# Substitutions in a minibinder against a bacterial cupredoxin

The target is a bacterial copper-binding protein of the cupredoxin family.

Target sequence: MSILPGTLRGSLLALALGAAAASCFSERSTVTPPEEDLCTGPARADVVVIRNFSFQPAQLRVSPGTRVTWVNCDTDPHTSTADAGGWDSPLLGSGAVFSRTFDRTGSFAYHCEPHPFMTASVVVE

Starting binder: QTLEENEKAIKKYPKQLIAADTLYYQYKNTKSKKKKKMYLQAFEMSKDWLKQKLPKKLFEYLFNQ

Backbone model:
Amino acid sequence: MSILPGTLRGSLLALALGAAAASCFSERSTVTPPEEDLCTGPARADVVVIRNFSFQPAQLRVSPGTRVTWVNCDTDPHTSTADAGGWDSPLLGSGAVFSRTFDRTGSFAYHCEPHPFMTASVVVE
Amino acid sequence: QTLEENEKAIKKYPKQLIAADTLYYQYKNTKSKKKKKMYLQAFEMSKDWLKQKLPKKLFEYLFNQ
Repeated sequence: MSILPGTLRGSLLALALGAAAASCFSERSTVTPPEEDLCTGPARADVVVIRNFSFQPAQLRVSPGTRVTWVNCDTDPHTSTADAGGWDSPLLGSGAVFSRTFDRTGSFAYHCEPHPFMTASVVVE
Repeated sequence: QTLEENEKAIKKYPKQLIAADTLYYQYKNTKSKKKKKMYLQAFEMSKDWLKQKLPKKLFEYLFNQ
């Protein structure tokens, strides 16, 4: 049962689909001390940014022993939850982080539990 | 103007509104006790954020009935 009136939900779905809000990838995200804010800094080989209801990058390639960090850069809460088990972060509020070290080679698919359409993988090789 | 304020707010946060609505739907329809708790927690976090951003009467209309 939806909490929104049906006509409002239809209008919001259209607005949500039309809002290509990739504007968070502005060049200002290249600020010099990127260690302080993973959401505005340059892409990092060991970081997955959660933004616009997606994991970025959708496939992260790391070597064995890498400590991978997820940072939630959305306003909505998200998780990083392994498809086959093995990790399940708490709900991550805006700006929150979760880290896991990957010691074994393989491809580890995962998703966001509250938003199951959000899927990704960590490839350890 | 209350109507203009409501319309402006709705157009500003469409993804957040749909996400909250979808979470509430999943909360009401999942059979898993574990997932039900998680959906409710995620819904409440999204709702609390929207409470801070939406005009008070619009928020009450959408989330309190």

All structures and binding outcomes described here come from computation, and none has been measured.

## M38E and S46Q

In the binder's second helix, Met38 rests against target Glu113 and Pro114, while Ser46 hydrogen-bonds to target Asp76. What happens with M38E and S46Q together?

Prediction: Predicted affinity is far higher, and this mutant becomes the parent sequence. The binder shifts, bringing Glu38 against target Asn52. Gln46 hydrogen-bonds to the target's Pro114 backbone and touches its Phe117, and binder Lys15 gains a salt bridge to target Glu113. Glutamine's longer reach may suit this loop, though the substitutions cannot be credited separately.

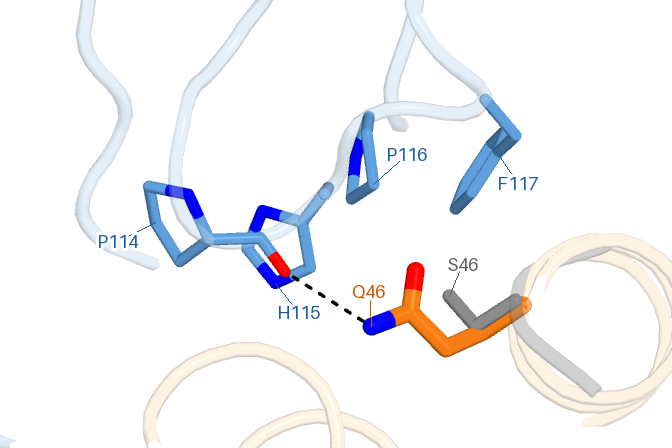
S46Q beside target Pro114, His115, Pro116 and Phe117 (blue), with the old side chain gray, the new one orange and the old binder overlaid on the new pose. The close-ups each come from a single predicted structure, whose polar contacts are dashed; only those that persist from model to model count as bonds in the text.

## Y24E and Q46V

Binder Tyr24 touches target Ile3, and Gln46 engages target Pro114 and Phe117. How does the design respond to Y24E with Q46V?

Prediction: It ranks far worse, so the parent sequence stays. No reliable binding geometry emerges. Valine cannot make glutamine's side-chain hydrogen bond, and glutamate puts charge at a nonpolar contact; either could be responsible.

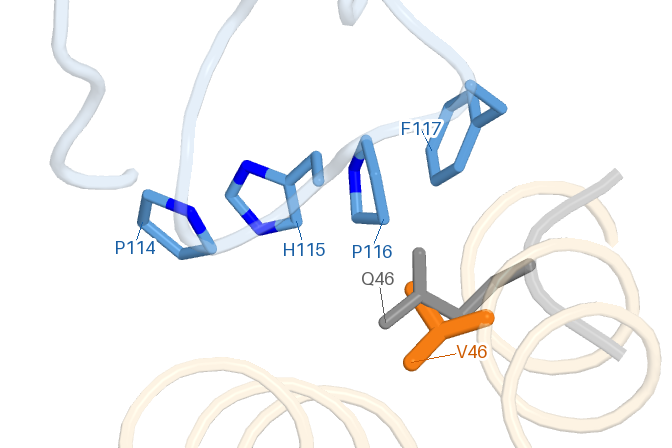
Q46V with target Pro114, His115, Pro116 and Phe117.

## D21Y and Q46H

Binder Asp21 hydrogen-bonds to target Ser2 and the Ile3 backbone, touches Leu4 and forms a salt bridge with Arg9. What if D21Y accompanies Q46H, at the contact with target Pro114?

Prediction: This is a far poorer predicted binder, with no dependable pose, and it is discarded. Tyrosine removes the charge, and histidine's ring may not reproduce glutamine's bonding geometry.

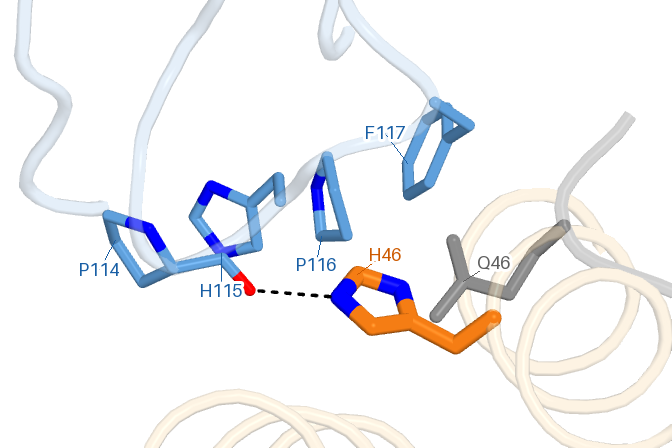
Q46H with target Pro114, His115, Pro116 and Phe117.

## L17I and A20L

In the binder's first helix, Leu17 meets target Leu12, and Ala20 grazes target Ile3. How do L17I and A20L fare?

Prediction: The modelled interaction gets weaker, and neither is kept. Ile17 touches target Leu4 and Leu12, while Leu20 finds no lasting partner. Both replacements favor helices less than the originals, which may contribute.

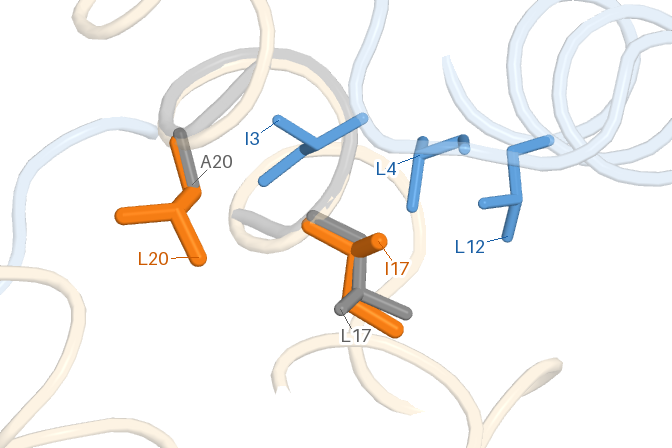
L17I and A20L with target Ile3, Leu4 and Leu12.

## Y25W and Y39F

Binder Tyr25 brushes target Met1, while Tyr39 lies against target Phe53 and hydrogen-bonds to Asp76. What follows from Y25W and Y39F?

Prediction: Predicted affinity falls, so both tyrosines stay. Trp25 leans on target Arg9, and Phe39 keeps the contact with target Phe53 but loses the hydrogen bond. The missing hydroxyl is a plausible cause, although first-helix contacts also rearrange.

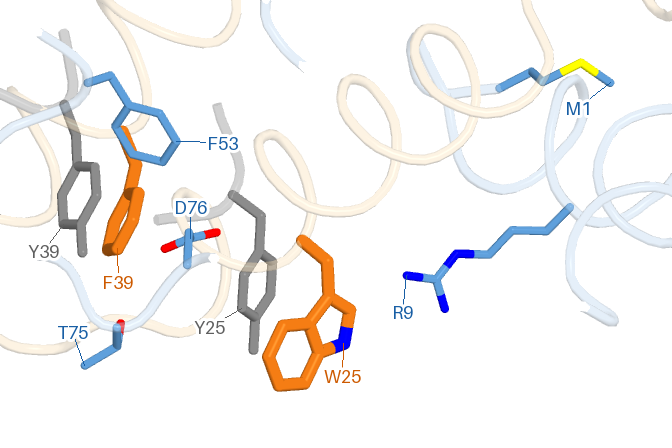
Y39F and Y25W with target Met1, Arg9, Phe53, Thr75 and Asp76.

## E38M and W49V

Binder Glu38 touches target Asn52, and Trp49 sits on target Pro116. What is the effect of E38M with W49V?

Prediction: The mutant ranks worse and is set aside. Met38 now meets target Leu91, Glu113 and Pro114, Val49 meets target Thr75, and the shifted binder loses its Lys15 salt bridge. Aromatic rings fit well against proline, so removing tryptophan may cost an anchor.

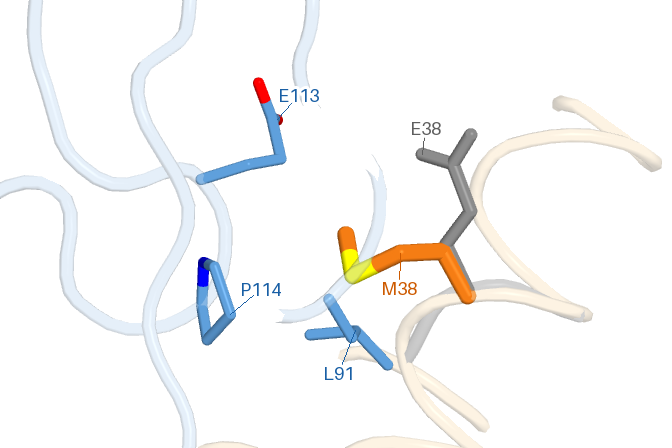
E38M with target Leu91, Glu113 and Pro114, the old binder overlaid on the new pose.

## F43Y and L62H

Binder Phe43 and Leu62 contact target Ile3 and Leu4, respectively. Where do F43Y and L62H take the design?

Prediction: Predicted affinity is lower, leaving the parent sequence in place. The pose moves, and neither new residue holds a target contact. Added polarity may disturb these nonpolar contacts or the binder's own packing.

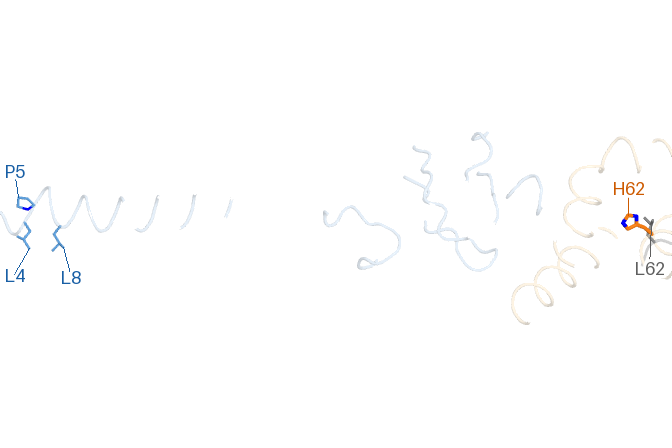
L62H with target Leu4, Pro5 and Leu8.

## M45K

Binder Met45 lies against target Phe117. What does M45K do alone?

Prediction: The modelled interaction gets much weaker, and the mutant is dropped. Lys45 still touches target Phe117, so the contacts do not explain the loss.

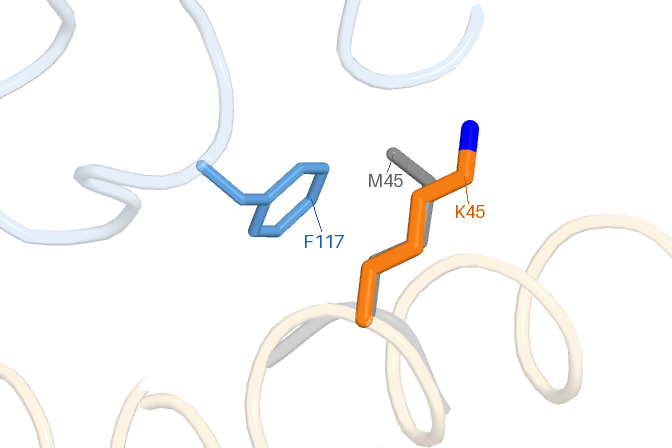
M45K with target Phe117.

## A19S and F63E

Binder Ala19 meets target Pro114, and Phe63 meets target Ile3. How does a mutant carrying A19S and F63E compare?

Prediction: It ranks far worse and is not retained. Ser19 adds a hydrogen bond to the target's Pro114 backbone, but Glu63 has no stable target contact and the binder shifts. Trading a hydrophobic ring for a charge may outweigh any benefit from the new bond.

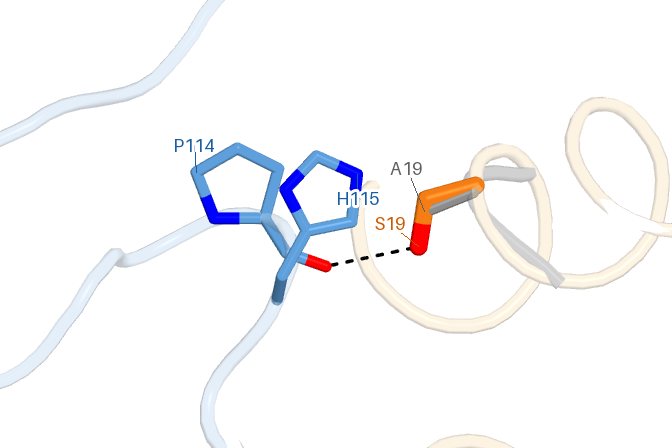
A19S with target Pro114 and His115.

## P14T and M45K

Binder Pro14 nestles against target Leu12, Leu15 and Ala16, and Met45 touches target Phe117. What happens when P14T joins M45K?

Prediction: Predicted affinity rises, making this the new parent sequence. Lys45 remains on target Phe117, Thr14 has no persistent target contact, and the shifted first helix gives up contacts with target Leu8 and Leu12. Since M45K alone ranks far worse, P14T makes the difference in this background. Removing proline may let the helix settle into a pose that accommodates lysine.

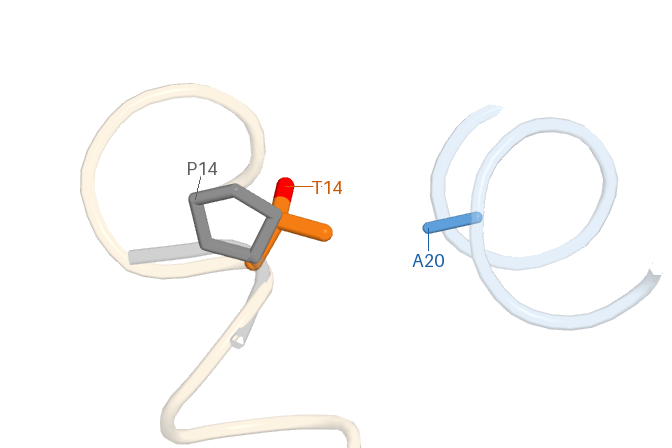
P14T with target Ala20, the old binder overlaid on the new pose.

## L17E and D21L

Binder Leu17 now only skims target Leu4, while Asp21 rests against it. What comes of L17E and D21L?

Prediction: Predicted affinity falls sharply, and both are rejected. With no trustworthy pose, the reason is uncertain; exchanging charged and nonpolar positions may disrupt how the first helix packs.

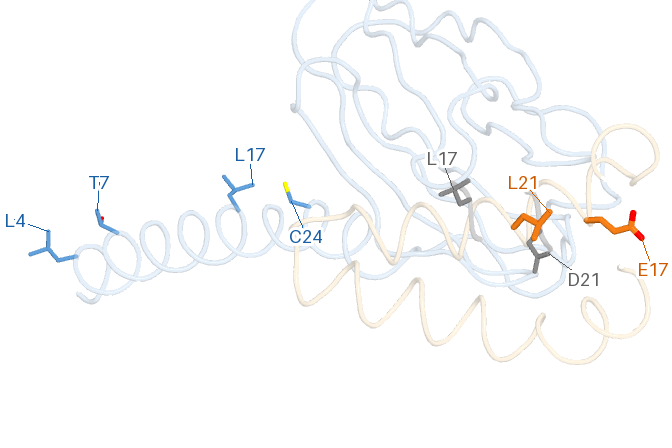
D21L and L17E with the target's Leu4, Thr7, Leu17 and Cys24.

## K45Q

Binder Lys45 lies along target Phe117. How does the neutral substitution K45Q rank?

Prediction: It ranks far worse, so lysine stays. Gln45 touches the same ring, leaving the result unexplained by contacts. Lysine's charge or length may help in this pose, although it is no advantage with binder Pro14 present.

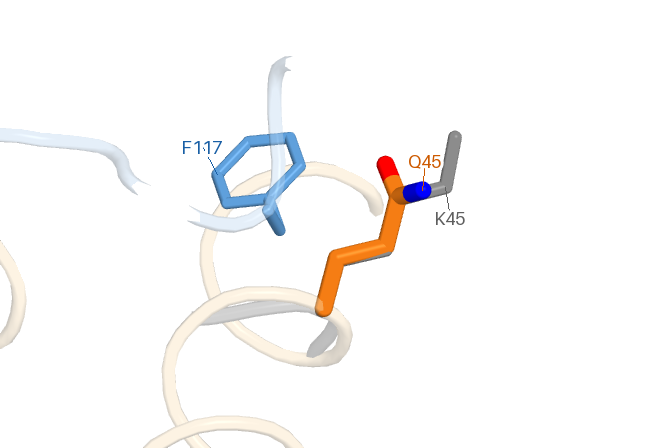
K45Q with target Phe117.

## S32D

Ser32 sits in a binder loop without consistent target contact. What, if anything, does S32D change?

Prediction: The mutant is a better predicted binder and becomes the parent sequence. Asp32 also lacks a target partner, so contacts offer no explanation. It might stabilize the start of the lysine-rich second helix.

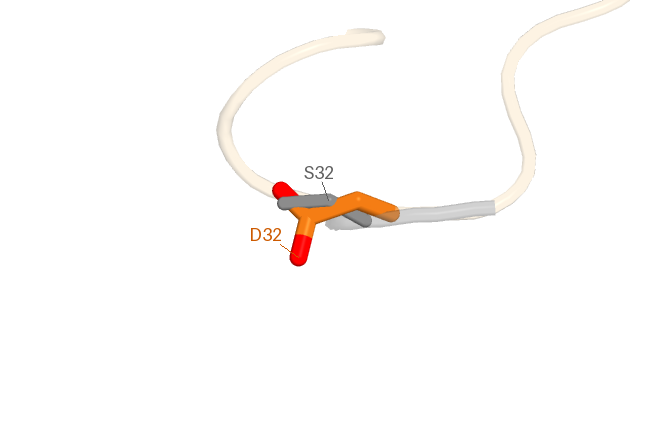
S32D, with no target residue near enough to draw.

## E38M and K45M

Binder Glu38 contacts target Asn52, and Lys45 contacts target Phe117. What if E38M and K45M restore both starting methionines?

Prediction: The modelled interaction gets far weaker, and the parent sequence is kept. The binder adopts a different pose, with Met38 on target Glu113 and Pro114, and Met45 on target Pro77 and Leu91. Both mutants that restore Met38 regain its starting contacts, suggesting that it encourages a less favorable placement.

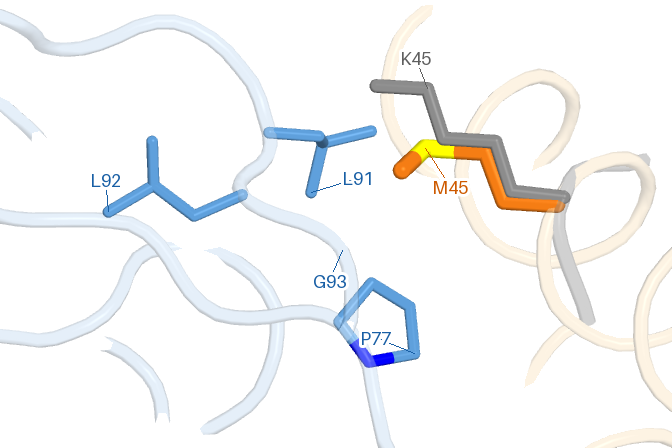
K45M with target Pro77, Leu91, Leu92 and Gly93, the old binder overlaid on the new pose.

## Q46I

Binder Gln46 hydrogen-bonds to the target's Pro114 backbone and touches its Phe117. What does Q46I do by itself?

Prediction: Predicted affinity is lower, so glutamine remains. Ile46 touches target Phe117 but cannot make the hydrogen bond, and binder Tyr39 loses its bond to target Asp76. This suggests that glutamine's amide helps position the second helix.

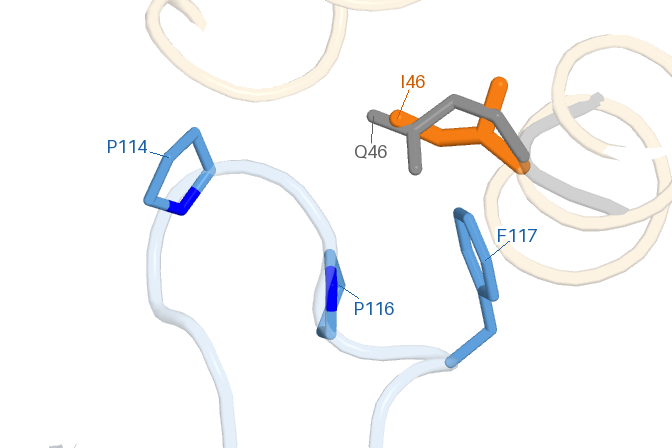
Q46I with target Pro114, Pro116 and Phe117, the old binder overlaid on the new pose.

## Q26K and A42W

Binder Gln26 hydrogen-bonds to target Asp76, and Ala42 sits against target Phe53. What results from Q26K with A42W?

Prediction: The mutant is a far poorer predicted binder and is not adopted. Lys26 forms a salt bridge with target Asp76, and Trp42 reaches target Asn52, Phe53 and Phe117. However, binder Glu38 loses target Asn52, and Tyr39 loses target Phe53 and Asp76. Tryptophan probably crowds out its neighbors, though lysine may also compete with Tyr39.

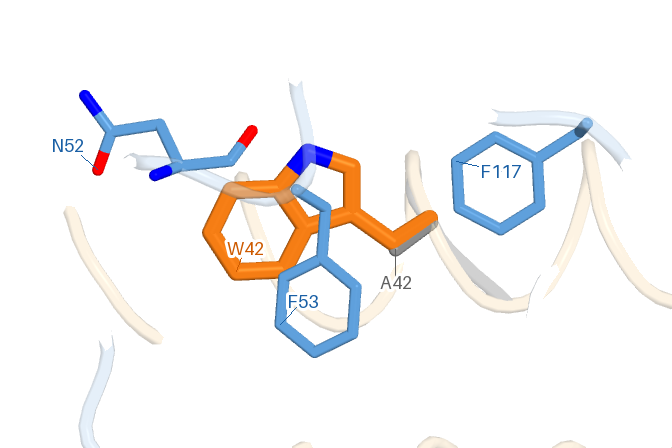
A42W with target Asn52, Phe53 and Phe117, the old binder overlaid on the new pose.

## What the predictions favor

The best design carries P14T, S32D, M38E, M45K and S46Q. It ranks far better than the start, and its interface is predicted with confidence.

Final binder: QTLEENEKAIKKYTKQLIAADTLYYQYKNTKDKKKKKEYLQAFEKQKDWLKQKLPKKLFEYLFNQ

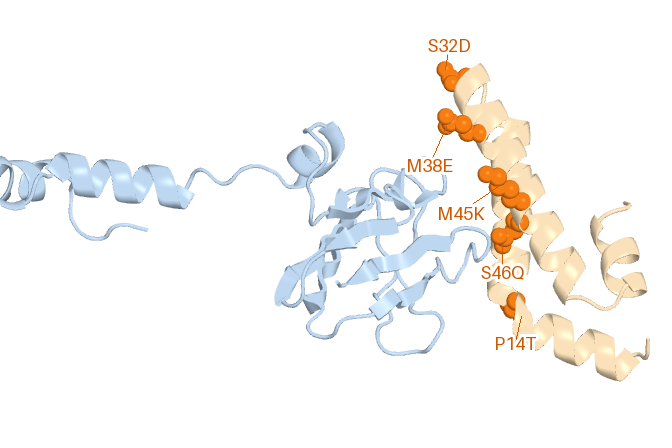
The final complex, with the target pale blue, the binder pale orange and side chains that differ from the start as orange spheres.

The predictions favor a binder seated on the target's loops. Against target Glu113 to Phe117, they favor glutamine at binder position 46 for a backbone hydrogen bond, and lysine at 45 when paired with Thr14. Binder Lys15 supplies a positive charge, Gln16 another backbone bond, Ala19 a small nonpolar contact and Trp49 an aromatic face.

Around target Asn52, Phe53 and Asp76, the favored binder offers glutamate at 38, hydrophobic Leu23, small Ala42, and hydrogen-bond donors in Gln26 and Tyr39. Away from the interface, aspartate is preferred to serine at 32.

The predictions argue against replacing Gln46 with a branched hydrophobic residue. Less certainly, because the evidence comes from paired substitutions, they disfavor methionine at 38, bulk at 42, loss of the Tyr39 hydroxyl or Trp49 ring, replacement of Asp21, and charge at hydrophobic binder positions 17, 24 and 63.